Q: The target is ribosome-associated heat shock protein Hsp15 from Sphingomonadaceae.

Target sequence: MRLDTFLYRVRYARTRGRVQHLLAEGKVRIDGRRAEKPGLAVREGMVLTLPFHGSVRVLRILSLPERRGPASEARGCYEELGKDANDSHQAPSD

Starting minibinder: SLSRRELIRIARRVMRRNRRAFERIVDRYVRGESVNDAIDDLYDLLDKRVPEFLRERGEKHSEEEIDEYYDIMQGVLLRELEREARRKRAQ

Co-folded model of the target and the binder:
């Protein structure tokens, strides 16, 4: 799946145009390597480093969404790793 | 904040102003190849048009309101795509 499609479908931004603008800033990483183009392929298990509101989020891809669904569906597609452990720290008892 | 009726009107105006692109998306959707990619391209029609409409009104909108507006209008576009696809399949 294309990197820009994944980020759009998981609601990283509200439009694909905005995703592509954020990618053009050159601060997104895939498995520690700079993402040089929006069309790079991503798959389950890859780790993304993303700028977010002046900070950085680190996400592991859990599944590839087939659509831009509701926020709860989007959250199921990834696991928060490295930003603030509080967001992904709660090893769910659910 | 914008009413649901206003958002429906904006979404329909976006389709009319982008009729050729909309028809190409419908044709891709009916063929059944990469259906979800066609839906993503349908949503792209809103990118520049929504900011333009918001500026014309001069009203302040929170980021949460704008997110909701996009979600509602995307839903309107998808329903119109599905309706037009059914019409073409009936031909």

All structures and binding outcomes here come from computed predictions of the interface, with nothing measured.

What happens when the binder has asparagine in place of Asp47, arginine in place of Glu56, aspartate in place of Glu64 and arginine in place of Gln74?

A: The modelled interaction gets stronger, and this variant becomes the parent sequence. On helix 3, Asp47 rests against target Thr15, whereas Asn47, in a shifted pose, lies against target Arg14 and hydrogen-bonds to its backbone. On helix 4, position 74 loses its hydrogen bond to target Tyr8. Positions 56 and 64 make no lasting contact before or after. Binder Asn36 and Ile39 now touch target Arg67, but no single mutation can take the credit.

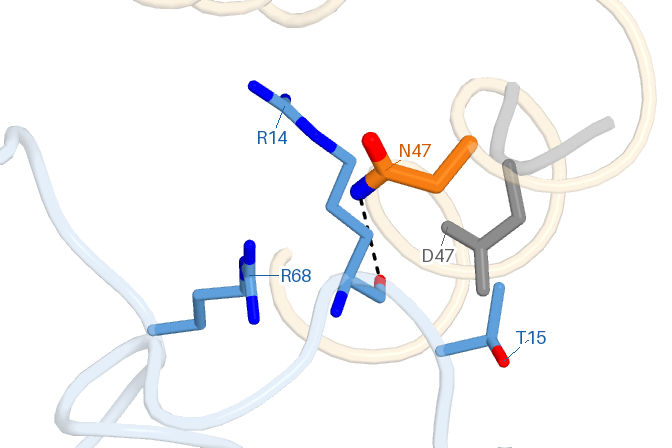
Binder asparagine (orange) in place of Asp47 (gray), with target Arg14, Thr15 and Arg68 (blue). These views use one predicted model apiece and draw its polar contacts as dashes; a bond that most other predictions lack is treated as absent in the text.

Q: What about histidine in place of Asp44 and glutamate in place of Asp67?

A: The pair is predicted to be strongly deleterious. In the parent sequence, Asp44 forms a salt bridge with target Arg16, and Asp67 on helix 4 pairs with target Arg11 and Arg14. Histidine removes a negative charge and glutamate lengthens a side chain, so either could upset these pairings. The variant has no reliable pose, leaving its new contacts unknown.

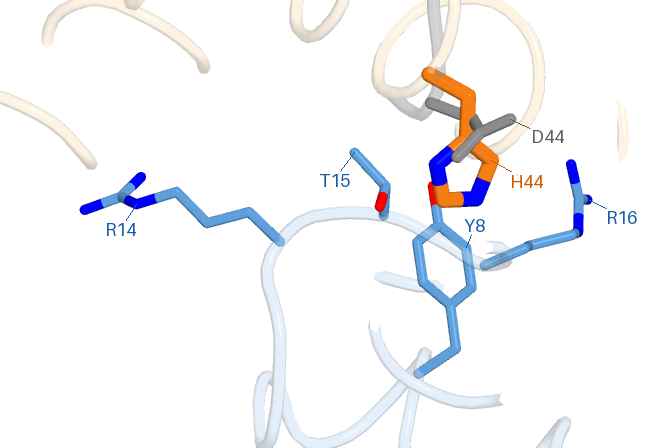
Binder histidine in place of Asp44, with target Tyr8 and Arg16.

Q: And leucine in place of Asp40, aspartate in place of Asn47, phenylalanine in place of Arg49 and serine in place of Arg56?

A: This variant comes out far behind in the prediction, with its placement uncertain. Asp40 sits against target Tyr8, pairs with target Arg9 and hydrogen-bonds to the backbone of target Arg68. Leucine cannot supply those polar contacts, a plausible cause. Asn47's backbone bond is also at stake, while binder positions 49 and 56 have no steady contacts to lose.

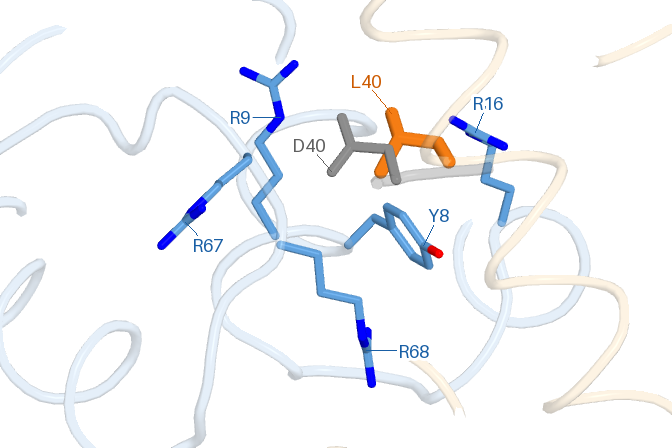
Binder leucine in place of Asp40, with target Tyr8, Arg9 and Arg68.

Q: How about tryptophan in place of Asn36, histidine in place of Tyr43, and tyrosine in place of both Asp44 and Asp67?

A: These are expected to hurt badly, and no dependable pose emerges. The tyrosines remove acids that pair with target arginines. Tryptophan may crowd target Glu66 and Arg67, and histidine offers target Arg68 a smaller ring.

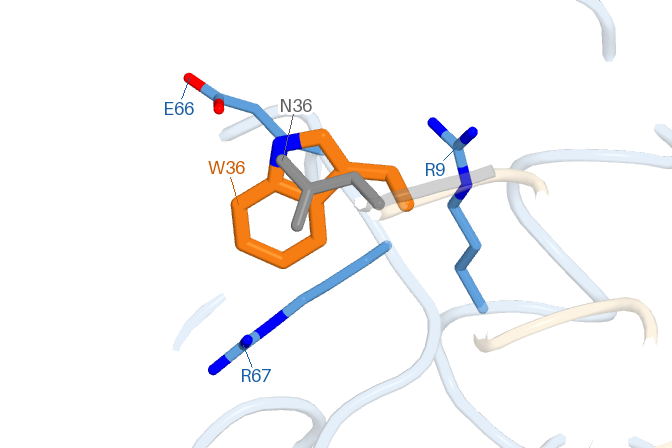
Binder tryptophan in place of Asn36, with target Glu66 and Arg67.

Q: What follows from glutamate in place of Tyr43, arginine in place of Lys48, valine in place of Ile66 and glutamate in place of Asp67?

A: The modelled interaction gets much weaker, with no clear docking arrangement. Lys48 and Ile66 only graze the target, so the likelier causes are losing Tyr43's ring against target Arg68 or displacing Asp67's charge.

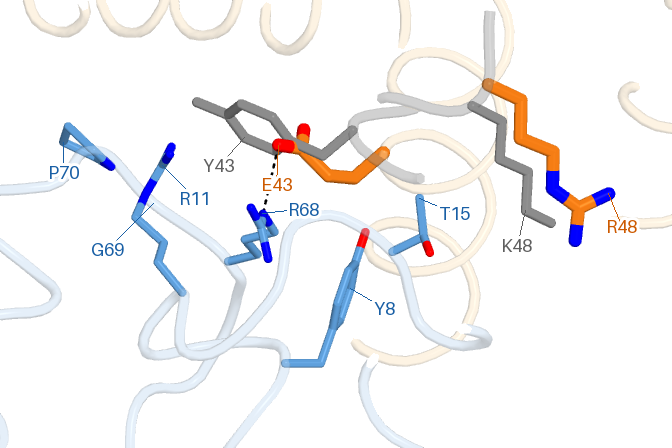
Binder glutamate in place of Tyr43 and arginine in place of Lys48, with target Thr15 and Arg68.

Q: And glutamine in place of Asn36 with aspartate in place of Asn47?

A: The pair is predicted to be strongly beneficial and is carried forward in the parent sequence. Gln36, on helix 3, gives up asparagine's hydrogen bond to target Glu66 but stays against target Arg67. The restored Asp47 leaves target Arg14 for Thr15 and gains a salt bridge with target Arg18, absent from the starting design. As the pose shifts, binder Tyr43 meets target Tyr8, and binder Asp44 hydrogen-bonds to the backbone of target Gly17. The new seating may suit the acids better, though neither mutation is tested alone.

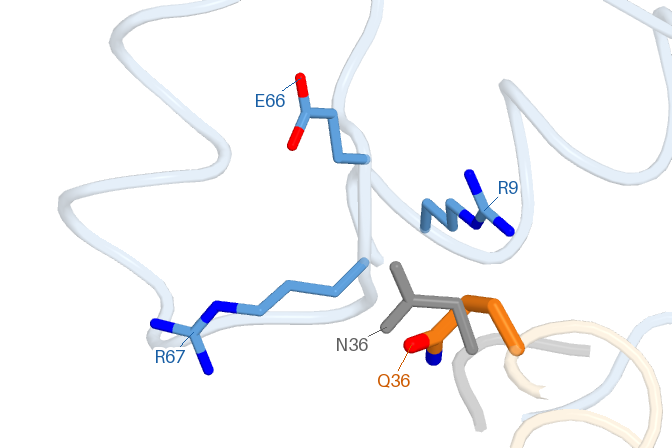
Binder glutamine in place of Asn36, with target Glu66 and Arg67.

Q: What about isoleucine in place of Asp41, glutamine in place of Glu63, methionine in place of Asp67 and lysine in place of Asp71?

A: The variant falls far behind in the prediction and cannot be placed reliably. Each replaced acid has a salt bridge to the target: Asp41 to Arg16, Glu63 and Asp67 to Arg14, and Asp71 to Arg11. Neutral side chains forfeit that attraction, and lysine probably adds repulsion.

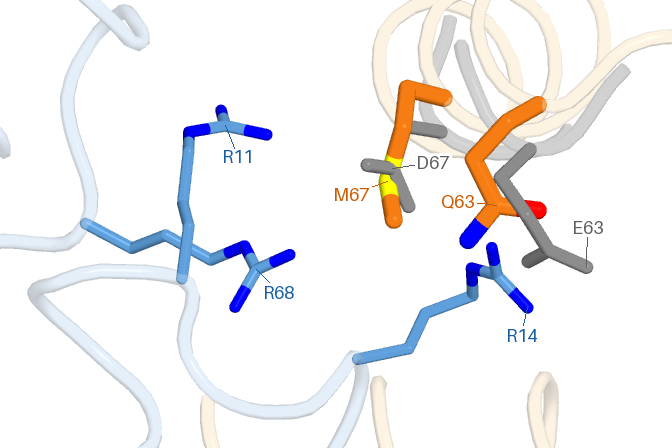
Binder methionine in place of Asp67 and glutamine in place of Glu63, with target Arg11 and Arg14.

Q: Suppose the binder has alanine in place of Asp37, tryptophan in place of Tyr43, tyrosine in place of Asp44 and isoleucine in place of Glu63?

A: That is expected to hurt greatly, and the pose is unresolved. Asp37 and Glu63 lose the charges that pair with target Arg16 and Arg14. Bulkier side chains may also fit poorly where Tyr43 meets target Tyr8 and Asp44 bonds to target Thr15 and Gly17.

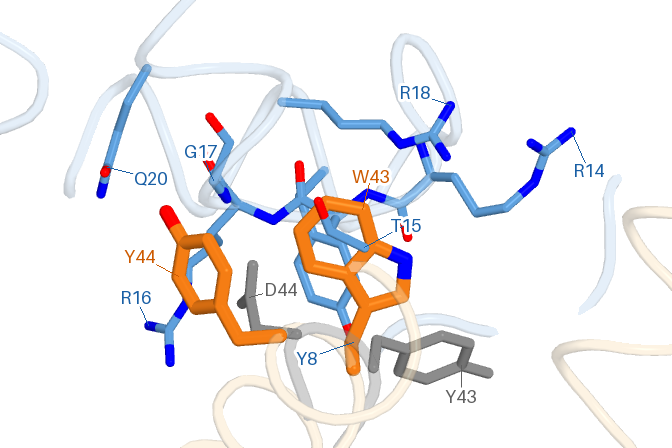
Binder tryptophan in place of Tyr43 and tyrosine in place of Asp44, with target Tyr8, Thr15 and Gly17.

Q: And asparagine in place of Asp40 with leucine in place of Asp67?

A: Together they are predicted to be highly deleterious, leaving no trustworthy pose. Both roughly preserve size but remove charge, suggesting that the salt bridges to target Arg9, Arg14 or both matter.

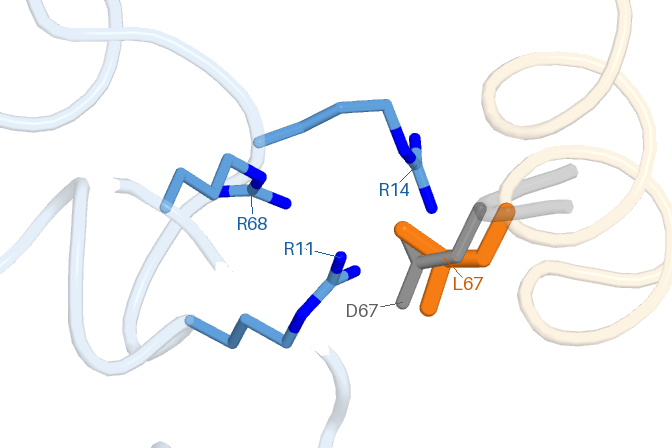
Binder leucine in place of Asp67, with target Arg11 and Arg14.

Q: How about phenylalanine in place of Tyr43, lysine in place of both Glu63 and Tyr70, and asparagine in place of Asp67?

A: The modelled interaction gets far weaker, and its geometry is uncertain. Binder Glu63, Asp67 and Tyr70 offer target Arg14 negative charge and an aromatic surface. The mutations turn that patch positive, which would be expected to repel arginine.

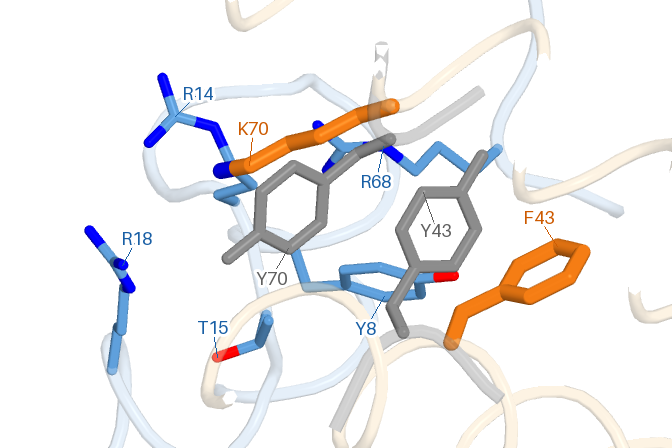
Binder phenylalanine in place of Tyr43 and lysine in place of Tyr70, with target Tyr8 and Arg14.

Q: What of lysine in place of Asp37 and histidine in place of Tyr70?

A: This pair comes out far behind in the prediction, without a settled pose. Lysine reverses the charge facing target Arg16, while histidine may cover target Arg14 less well than tyrosine does.

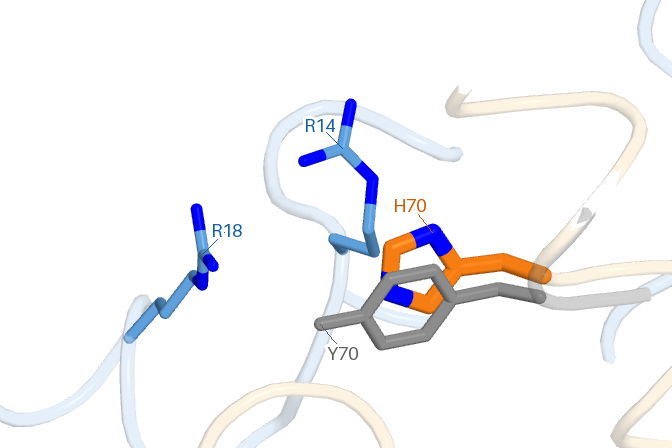
Binder histidine in place of Tyr70, with target Arg14 and Arg18.

Q: And tyrosine in place of Asp41, phenylalanine in place of both Tyr43 and Ile66, and leucine in place of Tyr70?

A: These are expected to hurt severely, and no credible pose results. Tyrosine cannot keep Asp41's salt bridge with target Arg16. Reshaping binder positions 66 and 70 may also spoil their fit against target Arg14.

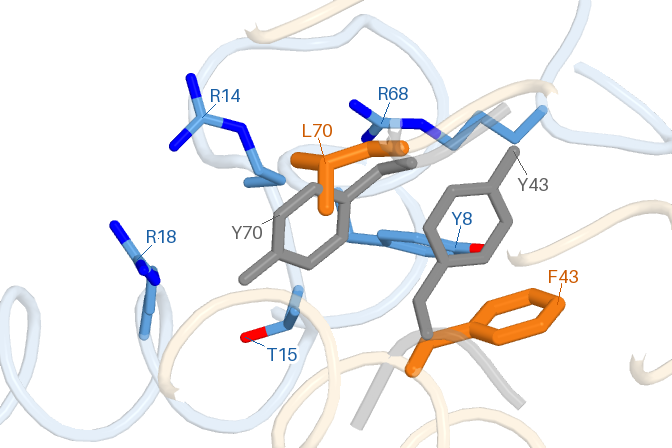
Binder phenylalanine in place of Tyr43 and leucine in place of Tyr70, with target Tyr8 and Arg14.

Q: What happens with proline in place of Asp41 and alanine in place of Asp67?

A: The modelled interaction gets much weaker, and the binder docks differently. The replaced acids' salt bridges to target Arg16 and Arg14 are gone. Pro41 has no stable contact and may distort helix 3, while Ala67 touches target Arg2 and makes a backbone hydrogen bond to target Gln20.

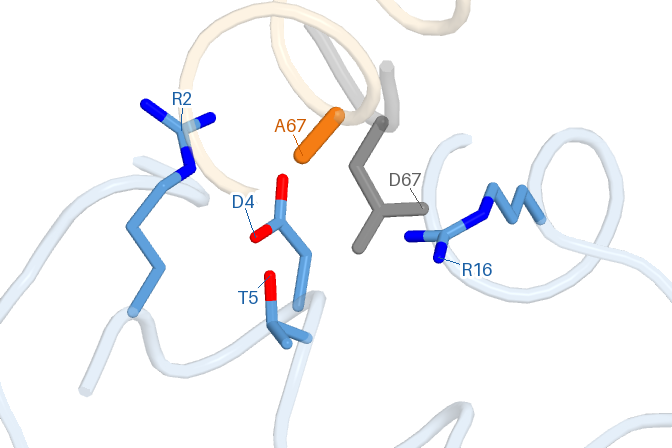
Binder alanine in place of Asp67, with target Arg2, Asp4 and Thr5.

Q: How about isoleucine in place of Ala11, valine in place of Ile25, aspartate in place of Gln36 and lysine in place of Leu78?

A: The set is predicted to be strongly deleterious, with no reliable placement. Only Gln36 has a steady partner, target Arg67, so contacts explain little. The other mutations, on helices 1, 2 and 4, might disturb the binder's own fold.

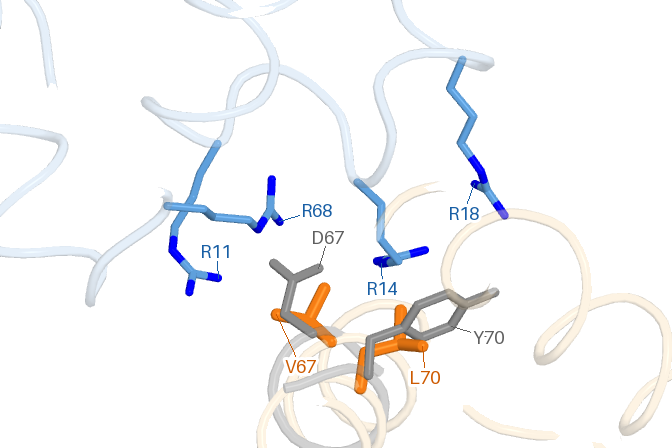
Binder valine in place of Asp67 and leucine in place of Tyr70, with target Arg11 and Arg14.

Q: That last pairing, valine in place of Asp67 and leucine in place of Tyr70, is a separate variant that comes just before the Ala11 set. How does it fare against the same parent sequence?

A: It comes out far behind in the prediction, and its pose is unclear. Valine cannot form Asp67's salt bridge with target Arg14, and leucine lacks the flat ring that Tyr70 lays against that arginine. Either loss could contribute. Neither this pair nor the subsequent set, with aspartate in place of Gln36, is carried forward.

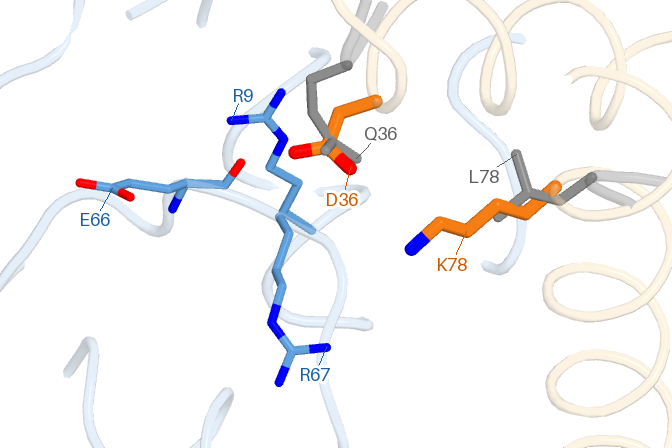
Binder aspartate in place of Gln36 and lysine in place of Leu78, with target Glu66 and Arg67.

Q: And glutamine in place of Asp47 with tyrosine in place of Ile66?

A: That is expected to hurt substantially, with no dependable docking. Glutamine lacks the charge that pairs Asp47 with target Arg18, and tyrosine may be too large for Ile66's spot beside target Arg14.

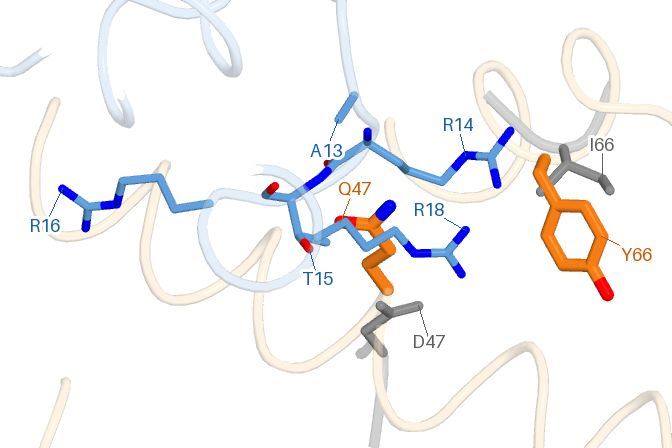
Binder glutamine in place of Asp47 and tyrosine in place of Ile66, with target Arg14 and Arg18.

Q: What about aspartate in place of both Gln36 and Glu63, and glutamate in place of both Asp37 and Asp67?

A: The modelled interaction gets far weaker, and the pose is in doubt. The acids facing target Arg16 and Arg14 keep their charge but change length, so reach may matter. Altering Gln36's contact with target Arg67 could also be responsible.

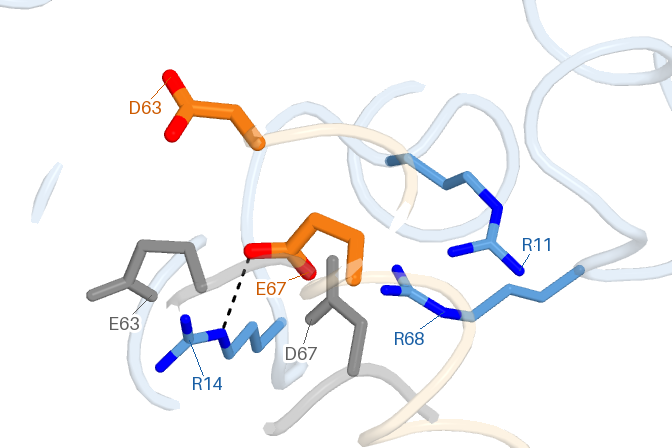
Binder glutamate in place of Asp67 and aspartate in place of Glu63, with target Arg11 and Arg14.

Q: And glutamate in place of Asp41, histidine in place of Tyr43, leucine in place of Pro51 and aspartate in place of Glu63?

A: These are predicted to be highly deleterious, with no convincing pose. Resized acids may miss target Arg16 and Arg14, and histidine may fit less well against target Tyr8 and Arg68. Pro51 only brushes target Arg18.

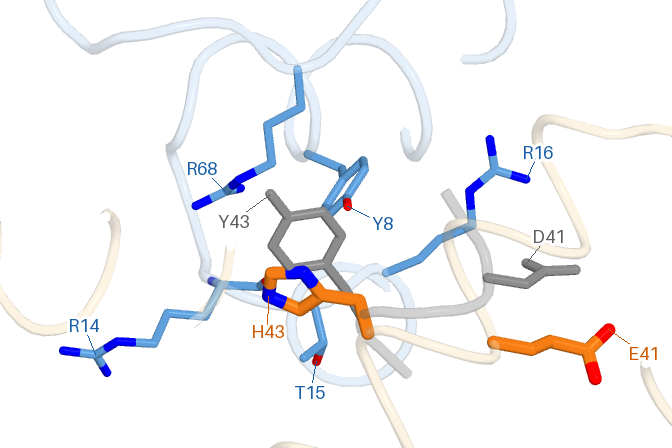
Binder histidine in place of Tyr43 and glutamate in place of Asp41, with target Tyr8, Arg16 and Arg68.

Q: Which design is best overall?

A: The predictions favor the sixth variant: SLSRRELIRIARRVMRRNRRAFERIVDRYVRGESVQDAIDDLYDLLDKRVPEFLRRRGEKHSEDEIDEYYDIMRGVLLRELEREARRKRAQ

It comes out far ahead of the start, with a confidently modelled interface. It carries glutamine in place of Asn36, arginine in place of both Glu56 and Gln74, and aspartate in place of Glu64.

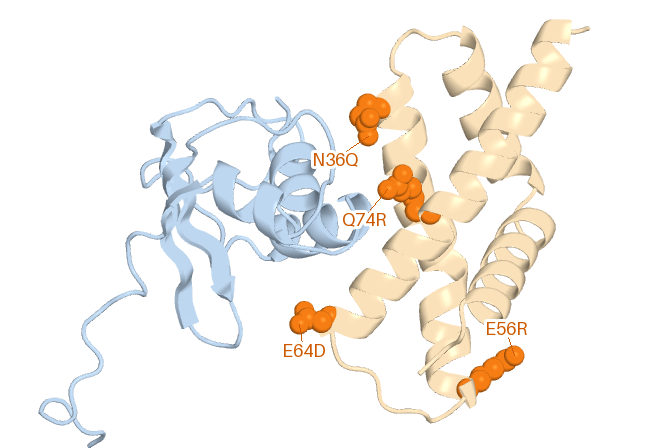
The final complex, with the target pale blue, the binder pale orange and side chains differing from the start as orange spheres.

Q: What does this target want from a binder?

A: The predictions favor acids positioned to meet its arginines. On binder helix 3, Asp37 and Asp41 pair with target Arg16, Asp40 with target Arg9, and Asp47 with target Arg18, while Asp44 hydrogen-bonds to target Thr15 and Gly17. On helix 4, Glu63 and Asp67 pair with target Arg14, and Asp71 with target Arg11.

They also favor close packing by Gln36 against target Arg67, aromatic Tyr43 against target Tyr8 and Arg68, and Ile66 and Tyr70 against target Arg14. They generally disfavor neutralizing, reversing or resizing the acids, replacing those tyrosines, or adding bulky rings at the interface. Because every variant combines mutations, each position's preference remains an inference.